# Tuning a helical minibinder against a nucleotidyltransferase domain

The target was a polymerase beta nucleotidyltransferase domain-containing protein from the Patescibacteria group. Its binding site combined several phenylalanines with acidic side chains and a pair of neighboring arginines.

Target sequence: MTDINQIVKNLKKYKPEKIILFGSHAWGKPNASSDVDILVVKKSKLSRRIRTAQAEKFLGALPYPVDVFVYTPGEIERRKELGDFFINLILKKGQVIYERR

Starting binder, 69 residues: PSREELERRLEAVERAFDAVHNAYKALLKAQRDSDSREVVRELARLMKIALAMMQSLMKMIEDLERQLQ

A model of the two together, with the target as the first chain:
Amino acid sequence: MTDINQIVKNLKKYKPEKIILFGSHAWGKPNASSDVDILVVKKSKLSRRIRTAQAEKFLGALPYPVDVFVYTPGEIERRKELGDFFINLILKKGQVIYERR
Amino acid sequence: PSREELERRLEAVERAFDAVHNAYKALLKAQRDSDSREVVRELARLMKIALAMMQSLMKMIEDLERQLQ
């Protein structure tokens, strides 16, 4: 069973700006094999690969699969300017589950 | 087409959207993990195709939803 509060509790330690739930758990019909899709907005100068590894380390072992994608605020703004459907859909239909003040 | 047929079409297009969305996520992860500039560039090309597919499928979903109102 998916526990959004545990995801937020674990990822807050990474100190992100925002966490957004997207995909089937936010706007679709999830099934037992559906990943929990999480977009994390984090200020960082590190590569996407390293940011993802960091976020996964904080998430730890959970009893359900979580897919995490880590973008910087600048990357989000750039994708919005380009009309990126993936990012725009997440921002429009995703559920913000955490946002730093 | 009957309401029942429209609902079946909507379900089929929704499954197609989900499949392309899953494919896009897989491409994104593969691009993140690749050390090859050539592979990263080819994955970027495929990702653009998947984005266009998702956009078209979402328009189909919206049209079918309007017909079912």

All structures and outcomes here were computed from predicted complexes, and none was measured.

In the starting model, the binder's first helix ran past target F22, F69 and F86 toward R48 and R49, while its second helix covered target F85, F86 and L89. Each variant was made from the best design so far, called the parent sequence, and compared with it. Mutations always refer to the binder.

## L28I and R32E

Together, L28I and R32E presumably made the binder superior to the starting sequence. On the first helix, R32 had faced target R48 and R49, whereas E32 formed a salt bridge with R48, plausibly turning repulsion into attraction. I28 kept leucine's contacts with target F69 and F86. Binder K29 gained a hydrogen bond to the target's V68 backbone, and binder D35 lost its salt bridge to R49. Both mutations were carried forward, their separate contributions unknown.

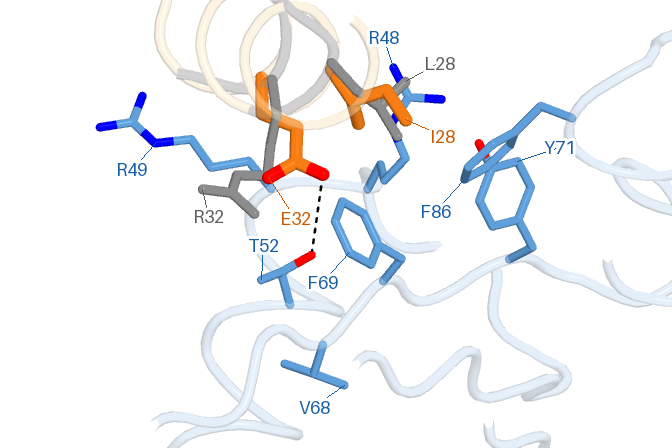
R32E and L28I near target R48, R49, F69 and F86, with old side chains gray, new ones orange and target residues blue. In every panel, a dashed line is a polar contact in that particular model; the text follows the consensus of the predictions, so the two can differ.

## Y24I and Q31M

With Y24I and Q31M in the first helix, predicted binding was weaker than for the parent sequence. I24 still met target F86, but methionine could not replace Q31's hydrogen bond to target R48, and E32's salt bridge also disappeared. Those polar losses may explain the decline. Neither mutation was kept.

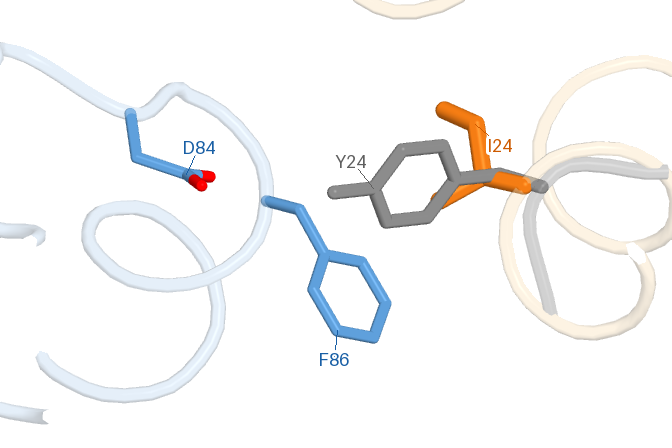
Y24I beside target D84 and F86.

## Y24I, M47Y and M54L

Modelled binding deteriorated sharply with Y24I, M47Y and M54L. In the parent sequence, Y24 had contacted target F86 and second-helix M54 had contacted target F85, while M47 had no consistent partner. The variant could not be placed reliably, so its contacts offered no explanation. It was dropped.

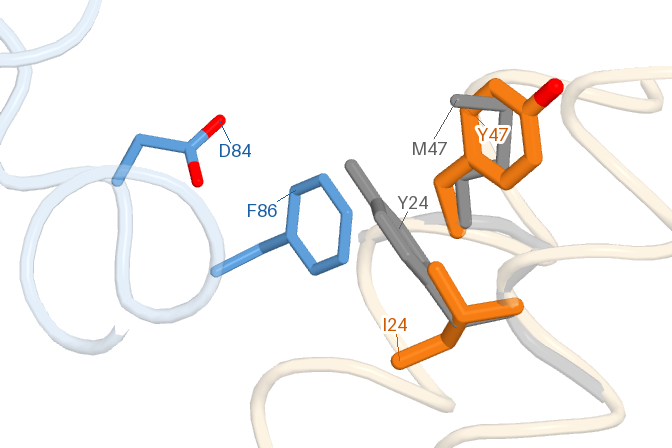
M47Y and Y24I laid onto the parent's pose, near target D84 and F86.

## D33N and M58Y

In simulations of the complex, the D33N/M58Y variant was predicted to bind more favorably than the parent sequence. Position 33 only grazed target R49 before and after. On the second helix, Y58 retained methionine's contacts with target F85 and L89, where a ring may offer a broader packing surface. Binder K25 also reached target F86. Both mutations were kept, and neither could be credited alone.

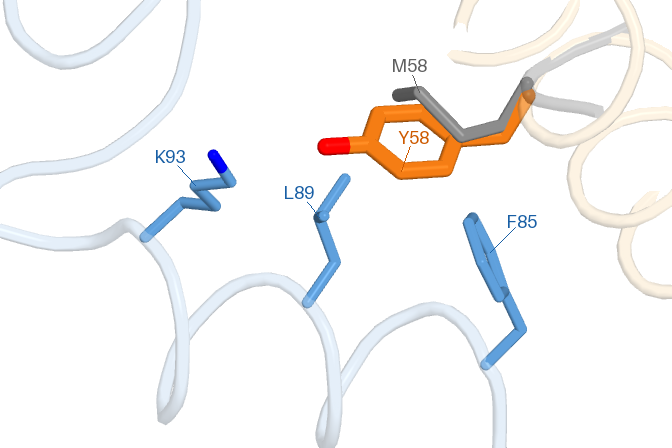
M58Y beside target F85, L89 and K93.

## E11A, L46R and M47Y

The E11A, L46R and M47Y mutations presumably made the binder far inferior to the parent sequence. None of the original residues, E11 on the first helix or the others on the second, had steadily contacted the target. No dependable binding geometry emerged, leaving the loss unexplained, and the variant was discarded.

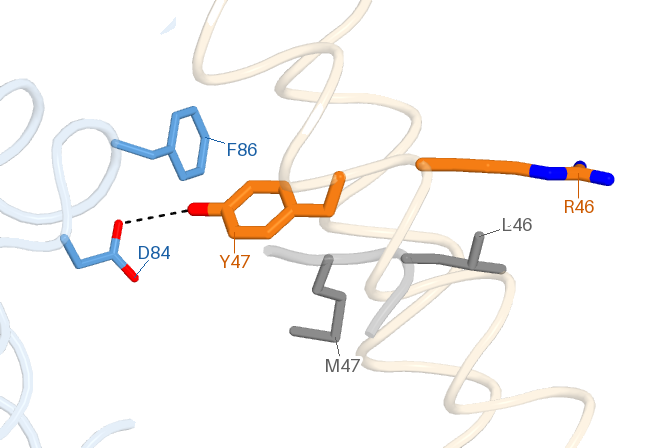
M47Y and L46R with target D84 and F86.

## H21F, S34K and Q55F

With H21F, S34K and Q55F in place, computed binding was about the same as for the parent sequence. F21 added target W27 to histidine's contacts with F22 and F86, and F55 lay against target F85 as glutamine had. Loop residue 34 lost its marginal contact with target R49, and binder Q31 lost its hydrogen bond to R48. Gains and losses may have cancelled, and the parent stayed.

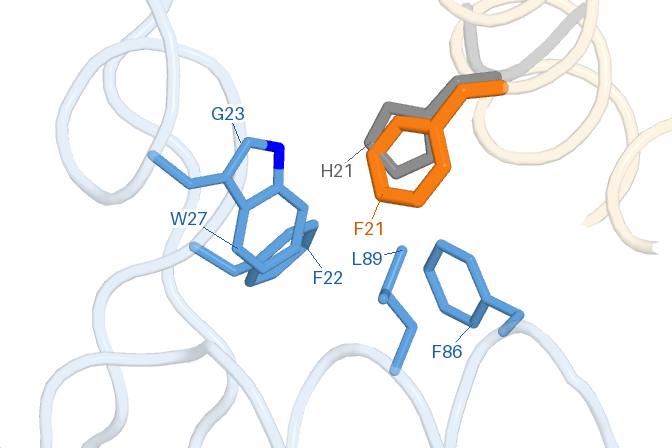
H21F among target F22, W27 and F86.

## E4A and M47Y

Predicted binding fell steeply with E4A and M47Y. Position 4 remained off the interface, and Y47 merely brushed target R79. Target D67 switched its salt bridge from binder K29 to K25, while binder F17 and K25 lost contact with target F85 and F86, respectively. Tyrosine seemed poorly accommodated in this background, though it was not tested alone. The pair was dropped.

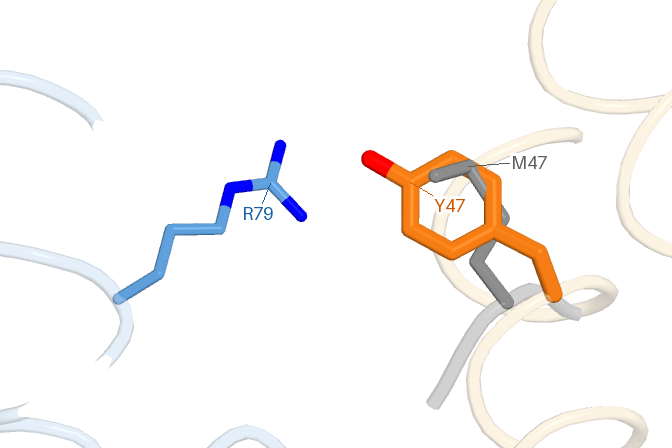
M47Y near target R79.

## H21T, Y24I and M47Y

The H21T/Y24I/M47Y variant was predicted to bind more favorably than the parent sequence. Y47 now rested against target D84 and hydrogen-bonded to it, a natural pairing of hydroxyl and carboxylate. I24 kept contact with target F86, while T21 left F22 and only skimmed F86. Binder K25 gained a salt bridge to target D67 and binder M54 reached F86, although some contacts went, including Q31's hydrogen bond.

Smaller residues at 21 and 24 may have let the helices settle so that Y47 could reach D84. Y24I and M47Y had fared badly alongside M54L, which points toward a role for H21T without isolating it. All three mutations were carried forward.

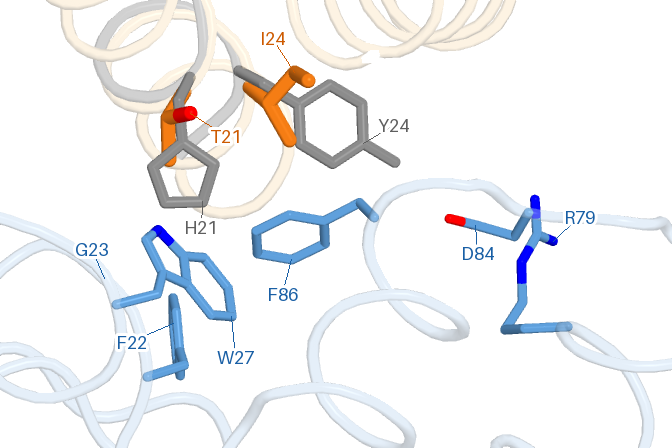
H21T and Y24I with target F22, W27, D84 and F86.

## I24M, M54L and Q55T

The combination of I24M, M54L and Q55T was predicted to be inferior to the parent sequence. All three positions kept their partners on the target's F85/F86 patch, and binder L51 even gained contact with F85. The contacts did not explain the decline, and the parent was retained.

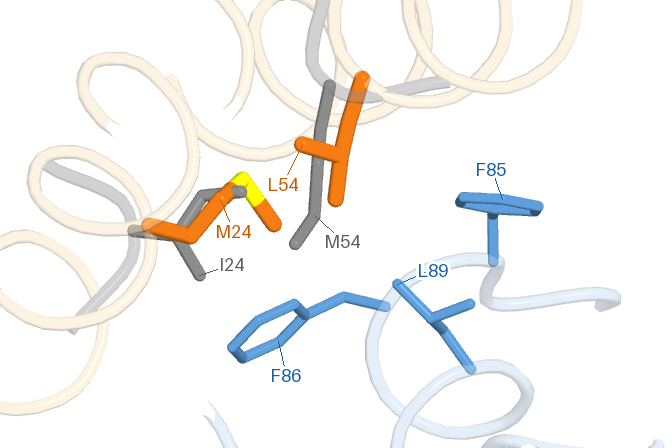
M54L and I24M around target F85, F86 and L89.

## K25S and E32D

With K25S and E32D, expected binding was much weaker than for the parent sequence, and the binder's placement became uncertain. K25 had lain against target F22 and F69 while forming salt bridges to D37 and D67, and E32 had hydrogen-bonded to target T52. Serine lacks lysine's reach and charge, a plausible cause. Neither mutation was kept.

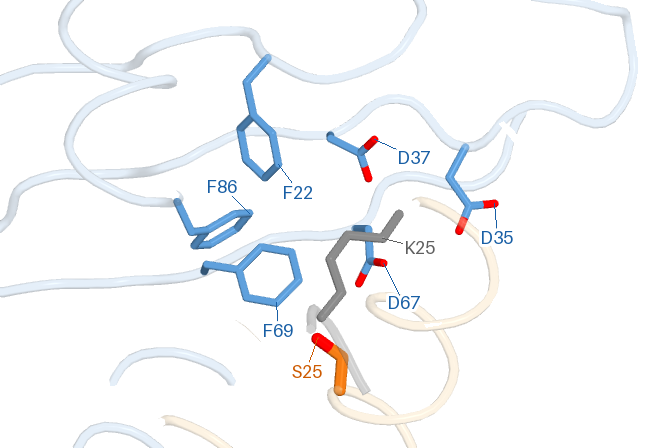
K25S laid onto the parent's pose, among target F22, D37, D67 and F69.

## K25R and M54W

Computed binding deteriorated greatly with K25R and M54W, and no trustworthy arrangement of the complex was found. Arginine preserved the charge facing target D37 and D67, but its broad tip may have fitted poorly, or tryptophan may have crowded target F85 and F86. The variant was set aside.

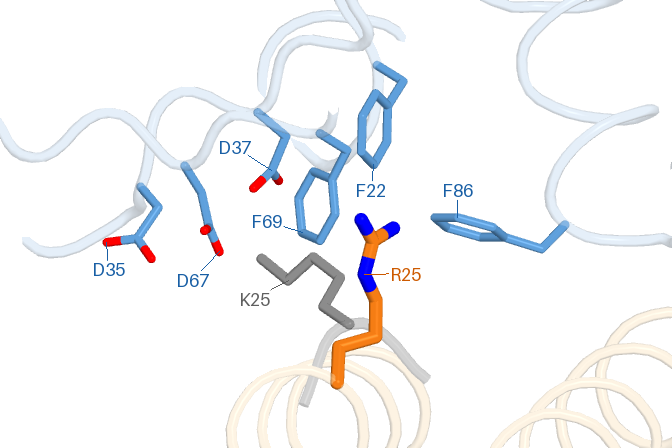
K25R overlaid on the parent's pose, near target D37, D67 and F69.

## E32D, L51F and Q55G

In the modelled complex, the E32D/L51F/Q55G variant bound about as favorably as the parent sequence. D32 traded the hydrogen bond to target T52 for a salt bridge with R48. On the second helix, F51 kept target D84 and exchanged F86 for G83 and F85, while G55 nearly lost F85. The larger ring may have offset the missing side chain. The parent was unchanged.

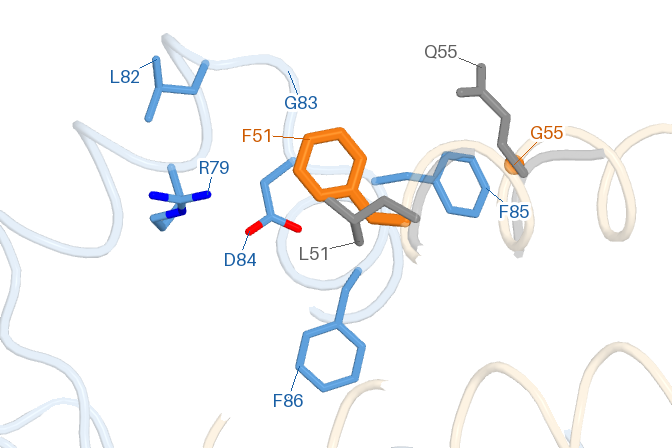
L51F and Q55G beside target G83, D84, F85 and F86.

## F17I and Q55W

F17I and Q55W presumably left the binder inferior to the parent sequence. First-helix F17 had lightly touched target W27 and L89, whereas I17 had no lasting contact. W55 added bulk but no partner beyond target F85. Either change could have been responsible, and both were dropped.

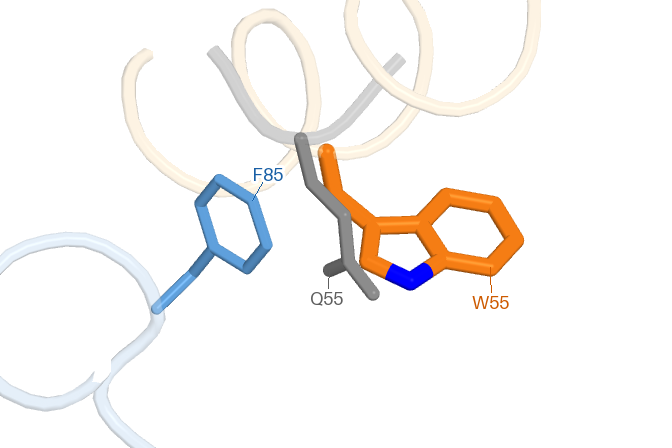
Q55W beside target F85.

## I28F and E32L

With I28F and E32L in place, predicted binding was weaker than for the parent sequence. F28 kept target F69 but left F86 for R48 and Y71. Nonpolar L32 could not hydrogen-bond to target T52 and lost R49, while binder K25 lost target F22 and its salt bridge to D67. The added hydrophobic surface apparently did not repay those losses, so the parent stayed.

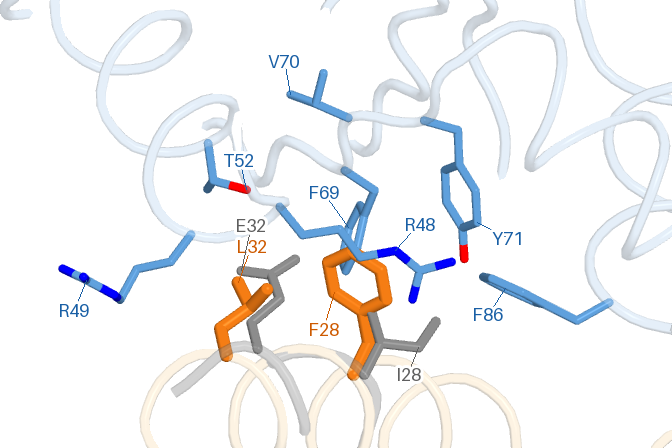
I28F and E32L among target R48, T52, F69 and Y71.

## V40R, M54L and K59S

Modelled binding held steady with V40R, M54L and K59S, all on the second helix. Positions 40 and 59 had no regular target partner before or after. L54 covered target F85 and F86 as methionine had, suggesting that either aliphatic side chain could serve. The mutations were not adopted.

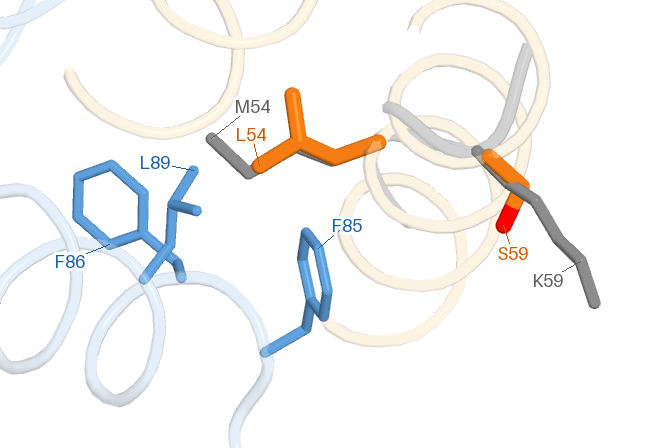
M54L and K59S with target F85, F86 and L89.

## I28L and M53Q

In simulations, the I28L/M53Q variant was predicted to bind about as well as the parent sequence. L28 kept target F69 and F86 and added a hydrogen bond from its backbone to R48, while position 53 stayed off the interface. The parent was retained, but the neutral return to leucine hinted that R32E had mattered more in the first variant.

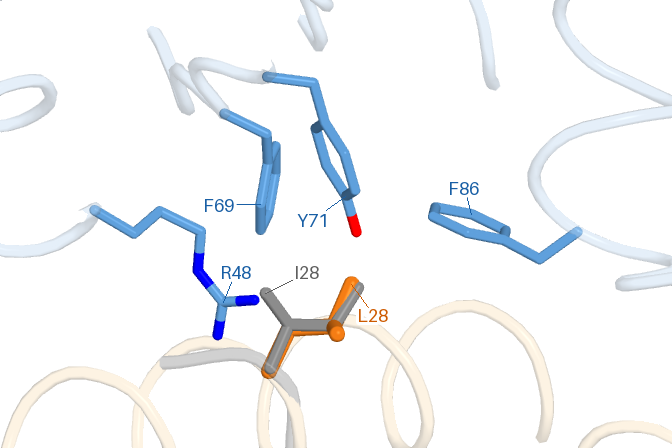
I28L near target R48, F69 and F86.

## K25N and I28V

K25N and I28V were predicted to make the binder far inferior to the parent sequence. It docked differently, with N25 hydrogen-bonding to target D84 and the F85 backbone, and V28 meeting F85. Both positions had left target F69, suggesting that the shorter side chains could not hold the original arrangement. The variant was discarded.

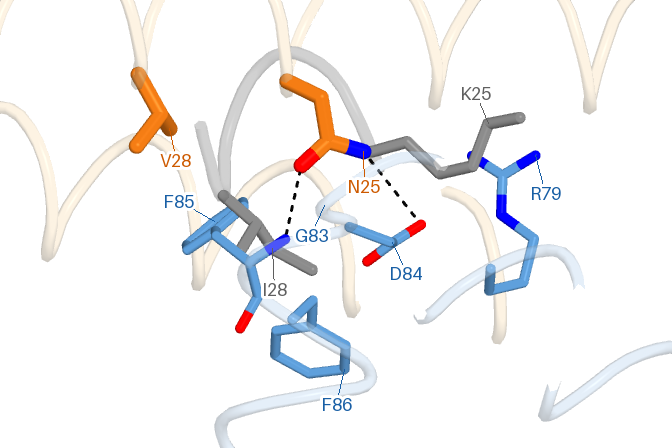
K25N and I28V near target D84, F85 and F86, with the old binder laid onto the new pose.

## K25Q and E32Q

With K25Q and E32Q, computed binding roughly matched the parent sequence. Q25 gave up the salt bridges to target D37 and D67 but lay against F69 and F86. Q32 preserved glutamate's contacts, including the hydrogen bond to target T52. Long polar side chains thus seemed sufficient, at least when both charges were removed together. The parent stayed.

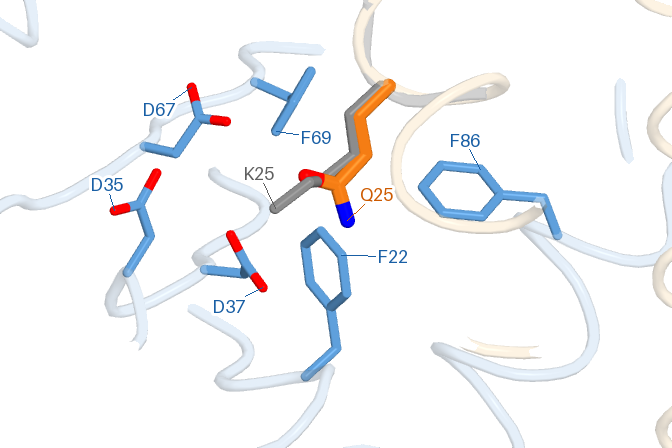
K25Q among target D37, D67, F69 and F86.

## K25W, E32T and N33Q

Predicted binding worsened sharply with K25W, E32T and N33Q. W25 contacted target F22, D67, F69 and F86, placing a bulky, uncharged ring beside an acid. T32 kept only target R49, which position 33 still just grazed, and binder K29 lost its hydrogen bond to the target's V68 backbone. Crowding and lost polar contacts may both have contributed. None of these mutations was kept.

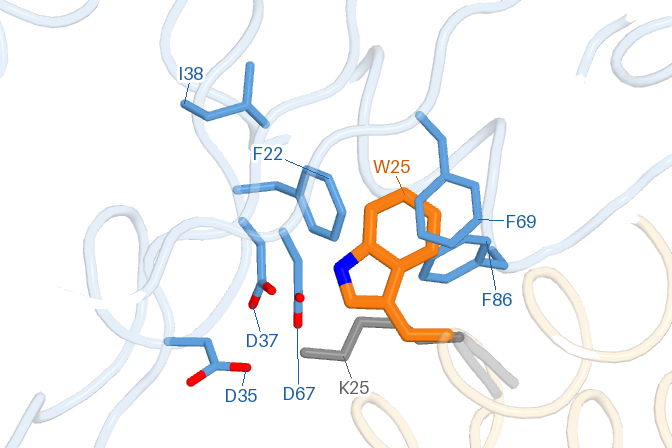
K25W among target F22, D37, D67 and F69.

## The resulting design

The best design came from the H21T/Y24I/M47Y variant, which also carried L28I, R32E, D33N and M58Y. It was predicted to bind far better than the start, with a confidently modelled interface.

Final sequence: PSREELERRLEAVERAFDAVTNAIKALIKAQENSDSREVVRELARLYKIALAMMQSLYKMIEDLERQLQ

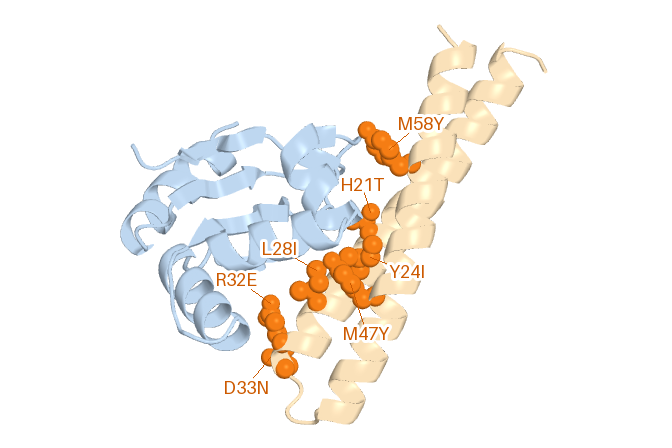
The final complex, with the target pale blue, the binder pale orange and side chains that differ from the start as orange spheres.

## What this target wants from a binder

On the binder's first helix, the predictions favored medium-sized aliphatic residues over the target's phenylalanines: I24 against F86, and isoleucine or leucine at 28 against F69 and F86. Position 25 suited a long, flexible polar residue, with lysine reaching target D37 and D67 and glutamine tolerated alongside Q32. Binder K29 held the target's V68 backbone. Position 32 suited an acid or glutamine facing target R48 and R49.

On the second helix, the models favored L51, methionine or leucine at 54, Q55 and Y58 across target D84, F85, F86 and L89. Y47 supplied a hydrogen bond to D84, but it featured in an improvement only when T21 and I24 were both present.

The predictions disfavored Y47 without that pair, as well as variants with short or bulky residues at 25, phenylalanine at 28, or arginine, leucine or threonine at 32. Variants with aromatics at 55 brought no predicted gain. Because every variant combined mutations, these preferences remain inferences that depend on the surrounding sequence.